# Mutating an antibody Fv against ApaG

The target is protein ApaG from Chromohalobacter salexigens: MSELVEHIQVHVEPEYQAGESAPGDQRYVFSYTITVHNRSAHSIQLLARHWKITQSSGKVQEVRGKGVIGQQPLIGPGQQFRYTSRAVLDGPVGVMEGSYTCLDTTEQRAFEVPIAAFRLAGPNQVH

The starting Fv, with each chain numbered sequentially: VH: QVQLQESGAGLVKPSETLSLTCGVAGGSISNLRRSWIRQPPGKGLEWIGEIDDSGSTNYNPSLKSRVTISVDTSKSQFSLKLSSVTAADTAVYYCARSDVIFDTAMQFDYWGQGTLVTVSS VL: DIQMTQSPSILSASVGDRVTITCRASQSGFLTVAWYQQKPGKAPTLVIYDETRLLSGVPSRFSGTESGTEFTLTISSLQPDDFATYYCQQRNSGLKTFGQGTKLEIK

Every structure and binding effect described here is computed, not measured.

## Heavy F102->G, light S93->N

Q: What happens when CDR-H3 gives up a phenyl ring and CDR-L3 gains an amide?

A: The predicted effect is probably negative, so the start remains the current lead. Heavy G102 still hydrogen-bonds to the backbone of target R86, but the ring's packing against target I53, V63, A87 and M96 disappears, a plausible cost. Light 93 makes no lasting contact either way.

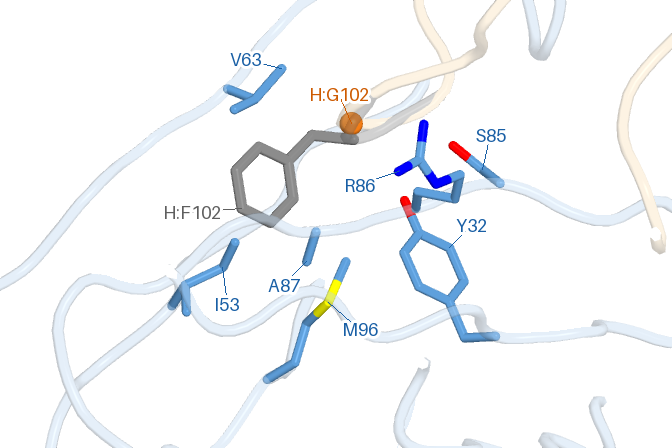
Heavy F102->G, old side chain in gray and new residue in orange, with target I53, V63, A87 and M96 in blue. Each close-up shows one of several predicted models, with close polar atoms joined by dashes; the description keeps to bonds found in a majority of the models.

## Heavy D103->G, light L31->I, light S93->N

Q: What if glycine goes one position further along CDR-H3, alongside these light mutations?

A: Predicted affinity increases, and all three mutations are carried forward. Heavy D103 presses its side chain among target Y32, R49, W51, V68 and Y83. Glycine gives up those contacts but keeps the backbone hydrogen bonds. Avoiding a buried charge may help, though the light mutations, whose contacts are unchanged, could contribute.

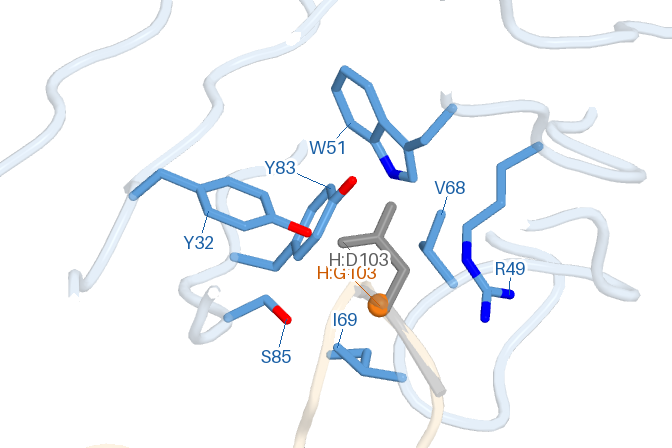
Heavy D103->G among target Y32, R49, W51 and Y83.

## Heavy L32->F, light R91->N

Q: How does a CDR-H1 ring fare with a shorter, neutral CDR-L3 residue?

A: The predicted effect is roughly neutral, and the current lead stands. Heavy F32 leans on target R86, which leucine only grazes, and light N91 swaps packing for a hydrogen bond to the backbone of target G70. Lost light-chain bonds to target R64 and K66 may offset these gains.

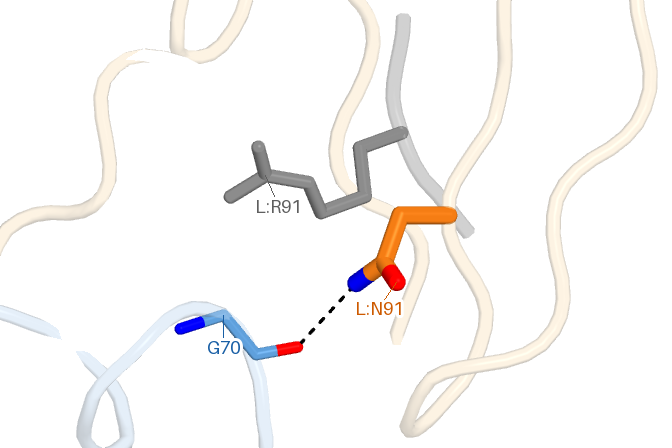
Light R91->N beside target G70.

## Heavy R33->Y, F102->G, T104->I

Q: What comes of combining glycine at heavy 102 with a CDR-H1 tyrosine and a CDR-H3 isoleucine?

A: This variant greatly underperforms in silico and is dropped. It removes both the heavy F102 ring and the heavy T104 hydroxyl that bonds to target R49. The model cannot place the antibody reliably, so contacts cannot apportion the damage.

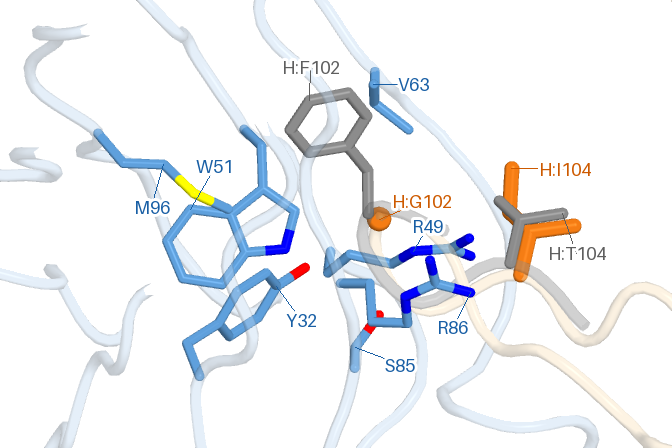
Heavy F102->G and T104->I with target R49, V63 and M96.

## Heavy N31->H, light R53->A

Q: Suppose CDR-H1 takes a histidine while CDR-L2 loses an arginine?

A: Predicted affinity hardly moves, and neither mutation is kept. Heavy H31 rests against target T84 just as asparagine does. Light A53 loses the hydrogen bond to the backbone of target R64, suggesting that this bond is dispensable.

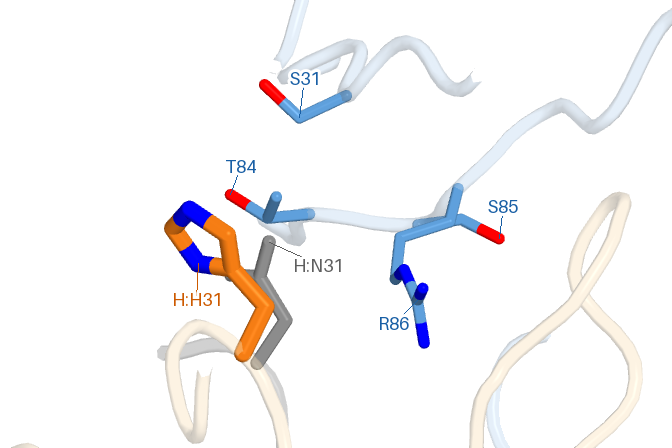
Heavy N31->H near target S31 and T84.

## Heavy V100->S, heavy G103->M, light F30->S

Q: How does the model judge two serines and a CDR-H3 methionine?

A: It finds the variant far less likely to bind, so the current lead stays. Heavy M103 reaches among target Y32, W51 and Y83, where aspartate sits in the start. Heavy S100 loses packing against target I69, and light S30 against target G70 and Q71, although each serine adds a hydrogen bond. Crowding, lost packing or both could be responsible.

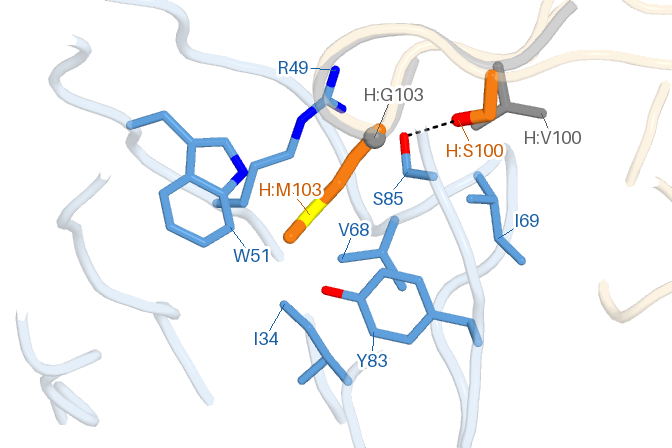
Heavy G103->M and V100->S with target W51, I69, Y83 and S85.

## Heavy D99->W, V100->Q, T104->E

Q: What follows when three CDR-H3 side chains grow?

A: Predicted affinity decreases, and the variant is set aside. Heavy W99 lies against target V29 and R86 but forfeits aspartate's salt bridge to that arginine. Heavy Q100 stops packing against target S85, while heavy E104, despite its complementary charge, only brushes target R49, to which threonine hydrogen-bonds. Added bulk seems a poor substitute for well-placed polar groups.

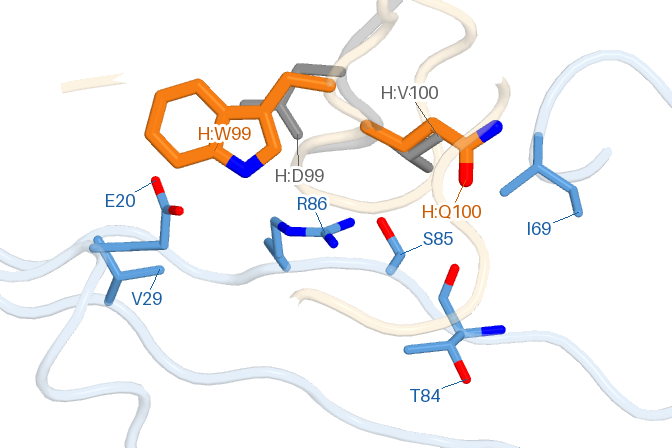
Heavy V100->Q and D99->W near target V29, I69, S85 and R86.

## Heavy S28->R, light F30->H

Q: What do arginine in CDR-H1 and histidine in CDR-L1 bring?

A: The pair is inferior by the score and is not retained. Light F30 spreads across target K66, G70, Q71 and Q72, whereas the smaller, more polar histidine just skims K66. Heavy R28 adds contact with target G19, but the salt bridge from heavy D99 to target R86 disappears. Either loss could matter.

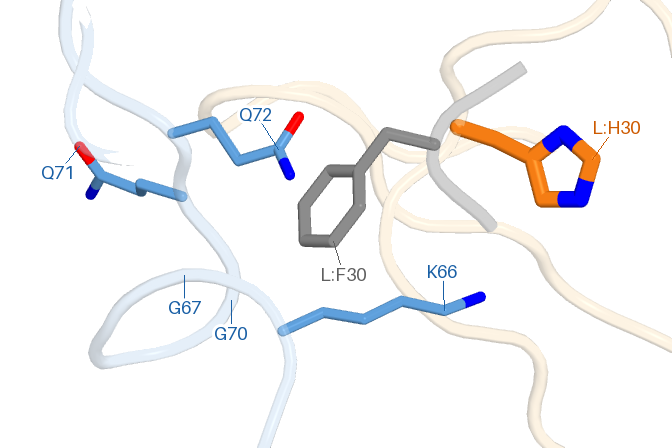
Light F30->H beside target K66, G70, Q71 and Q72.

## Heavy V100->H, F102->I

Q: What if a branched residue in CDR-H3 becomes aromatic, and an aromatic one branched?

A: The predicted effect is negative, leaving the current lead in place. Heavy H100 keeps valine's partners. Heavy I102 touches target W51, I53 and V63 but no longer reaches A87 or M96. A poorer fit to these strands is plausible, although histidine may carry its own cost.

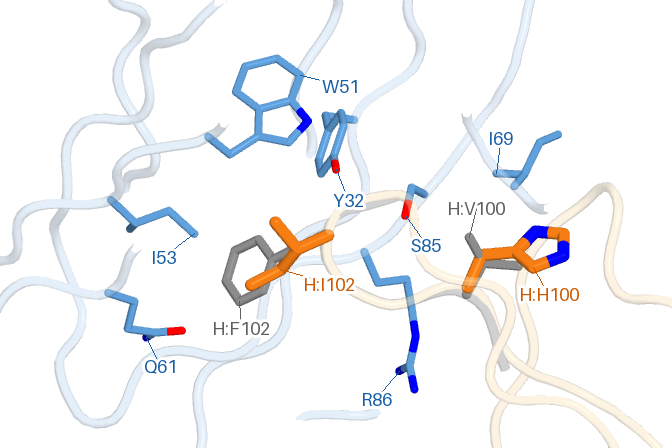
Heavy F102->I and V100->H with target W51, I53, I69 and S85.

## Heavy V100->T, light R91->N

Q: How does threonine at heavy 100 combine with the CDR-L3 asparagine?

A: Predicted affinity increases slightly, and both mutations join the current lead. Threonine resembles valine in shape and preserves its contacts with target I69, S85 and R86. Light N91 hydrogen-bonds to the target backbone at G70, and light N93 now does so at Q72. These bonds may help, but light R91->N gives no net gain alongside heavy L32->F, so the credit stays with the pair.

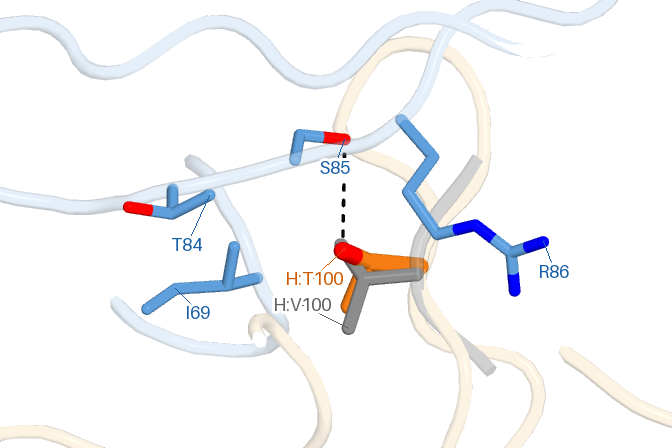
Heavy V100->T beside target I69, S85 and R86.

## Heavy L32->W, G103->Y

Q: What happens with large aromatics in both CDR-H1 and CDR-H3?

A: Binding becomes far less likely, by the model, and both are discarded. The antibody shifts, putting heavy Y103 on target I53, V63, A87 and M96, the patch heavy F102 otherwise covers. Heavy D99 loses its salt bridge and heavy T100 its packing, while heavy W32 scarcely meets target R86. Tyrosine probably cannot fit where glycine sits.

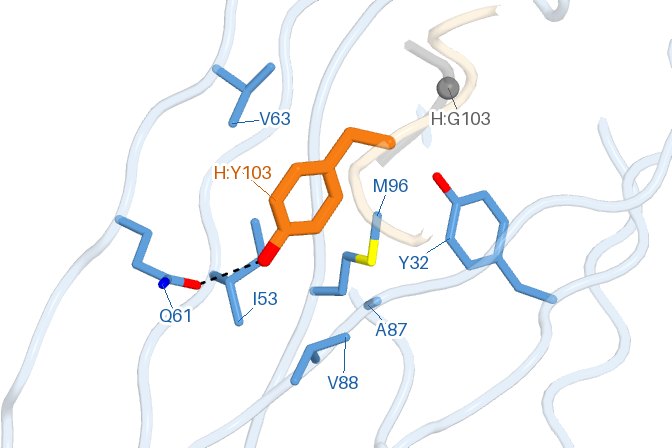
Heavy G103->Y with target I53, V63, A87 and M96.

## Heavy S28->N, I101->E, A105->S

Q: What does a more polar CDR-H3 do, together with a CDR-H1 asparagine?

A: The variant performs about equally in silico and is not adopted. Heavy E101 contacts target V88 as isoleucine does, and heavy 28 remains at the fringe of target E20. Heavy S105 sits more loosely against target I69 than alanine. These positions appear fairly tolerant.

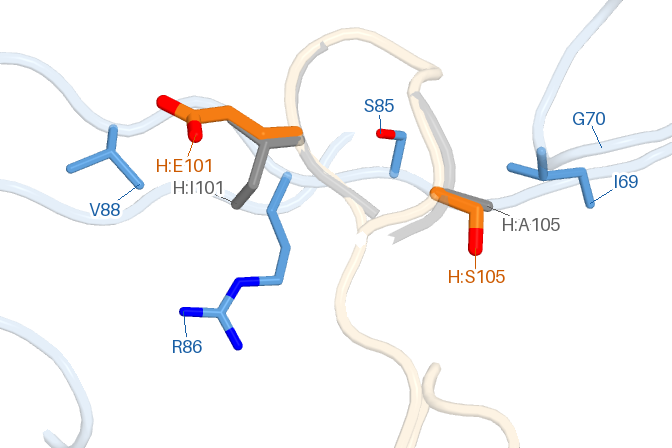
Heavy I101->E and A105->S near target I69, G70 and V88.

## Heavy F102->W, heavy G103->V, light F30->Y

Q: Suppose both phenylalanines grow and the glycine becomes valine?

A: Predicted affinity decreases sharply, and the current lead holds. No dependable binding arrangement emerges, so the new contacts are unknown. A branched valine next to a bulky tryptophan might disturb the backbone bonds of CDR-H3, but no mutation is isolated.

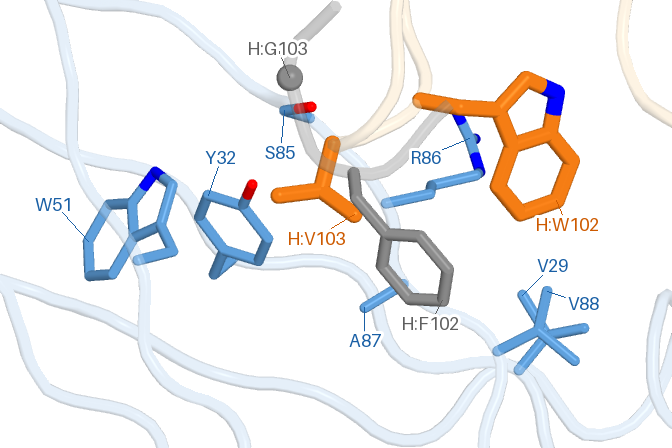
Heavy F102->W and G103->V near target Y32, W51 and R86, with the old binder laid onto the new pose.

## Heavy F102->G, Q107->D

Q: How does glycine at heavy 102 fare in this background, with an added CDR-H3 aspartate?

A: It is about level by the score, so the current lead is unchanged. The ring's packing again vanishes while backbone bonds to target R49 and R86 persist, and heavy 107 has no stable target partner before or after. The contacts do not explain why the loss is tolerated here.

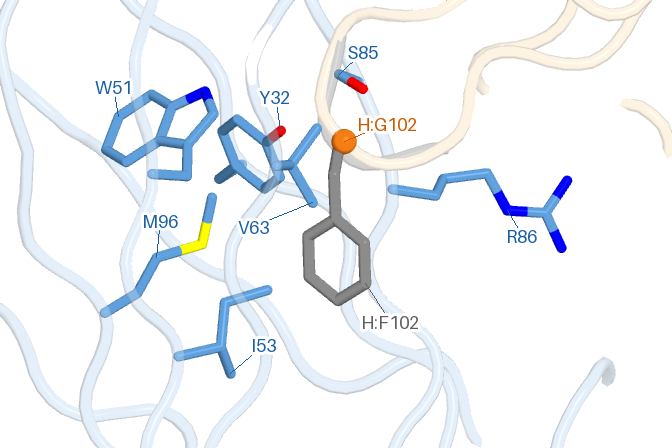
Heavy F102->G with target I53, V63, R86 and M96.

## Heavy A105->L, light E51->D

Q: What about a longer nonpolar side chain in CDR-H3 and a shorter acid in CDR-L2?

A: This variant outperforms the current lead in silico and replaces it. Heavy L105 settles against target G70, whereas alanine contacts I69. Light D51 keeps the salt bridge to target K66, although light E66 in the framework loses its own. A snugger fit along this loop, a better-placed charge or both may account for the gain.

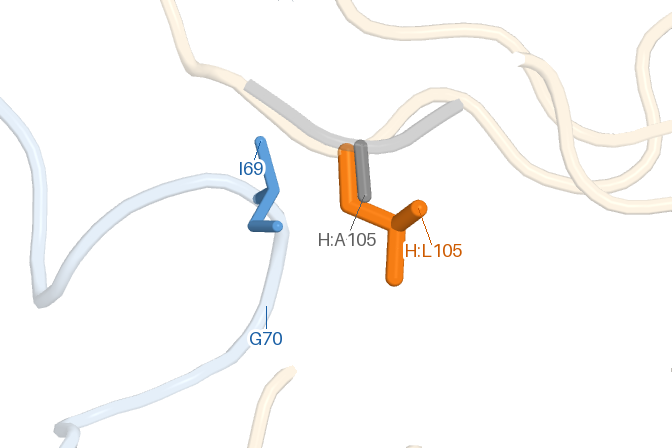
Heavy A105->L beside target I69 and G70.

## Heavy L32->Y, heavy T104->F, light F30->L

Q: What results when the heavy chain gains two rings and the light chain gives one up?

A: The predicted effect is slightly negative, and none is kept. Heavy Y32 hydrogen-bonds to target E20 and R86, while heavy F104 trades a hydrogen bond to target R49 for packing against R49 and V63. Light L30 loses phenylalanine's broad coverage of the target loop, and light D51 loses its salt bridge. The losses seem narrowly to outweigh the gains.

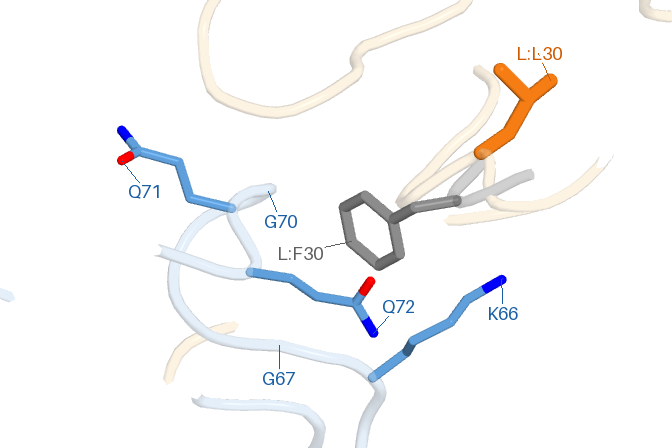
Light F30->L with target K66, G67, G70, Q71 and Q72.

## What ApaG wants from a binder

The best design is the heavy A105->L, light E51->D variant, which also carries heavy V100->T and D103->G and light L31->I, R91->N and S93->N. It has a confidently modelled interface and is far superior to the start by the score: VH: QVQLQESGAGLVKPSETLSLTCGVAGGSISNLRRSWIRQPPGKGLEWIGEIDDSGSTNYNPSLKSRVTISVDTSKSQFSLKLSSVTAADTAVYYCARSDTIFGTLMQFDYWGQGTLVTVSS VL: DIQMTQSPSILSASVGDRVTITCRASQSGFITVAWYQQKPGKAPTLVIYDDTRLLSGVPSRFSGTESGTEFTLTISSLQPDDFATYYCQQNNNGLKTFGQGTKLEIK

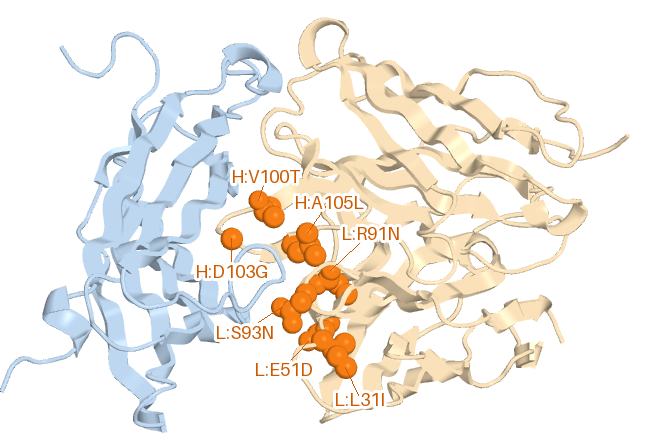
The whole complex, with ApaG pale blue, the Fv pale orange and side chains that differ from the start as orange spheres.

The predictions favor a CDR-H3 that hydrogen-bonds through its backbone to target R86 and I69, with glycine at heavy 103 and a small, branched threonine or valine at heavy 100. They also favor aspartate at heavy 99 opposite target R86, and threonine at heavy 104 opposite target R49. Phenylalanine at heavy 102 covers the nonpolar patch around target I53 and M96, although one variant sheds it without a clear penalty.

Along target K66 to Q72, the favored combination is phenylalanine at light 30, leucine at heavy 105, an acid at light 51, and asparagines at light 91 and 93 that bond to the target backbone.

The model disfavors variants that add bulk at heavy 103, replace light F30 or break the salt bridge to target R86. Because these mutations come in groups, each single-position preference remains an inference.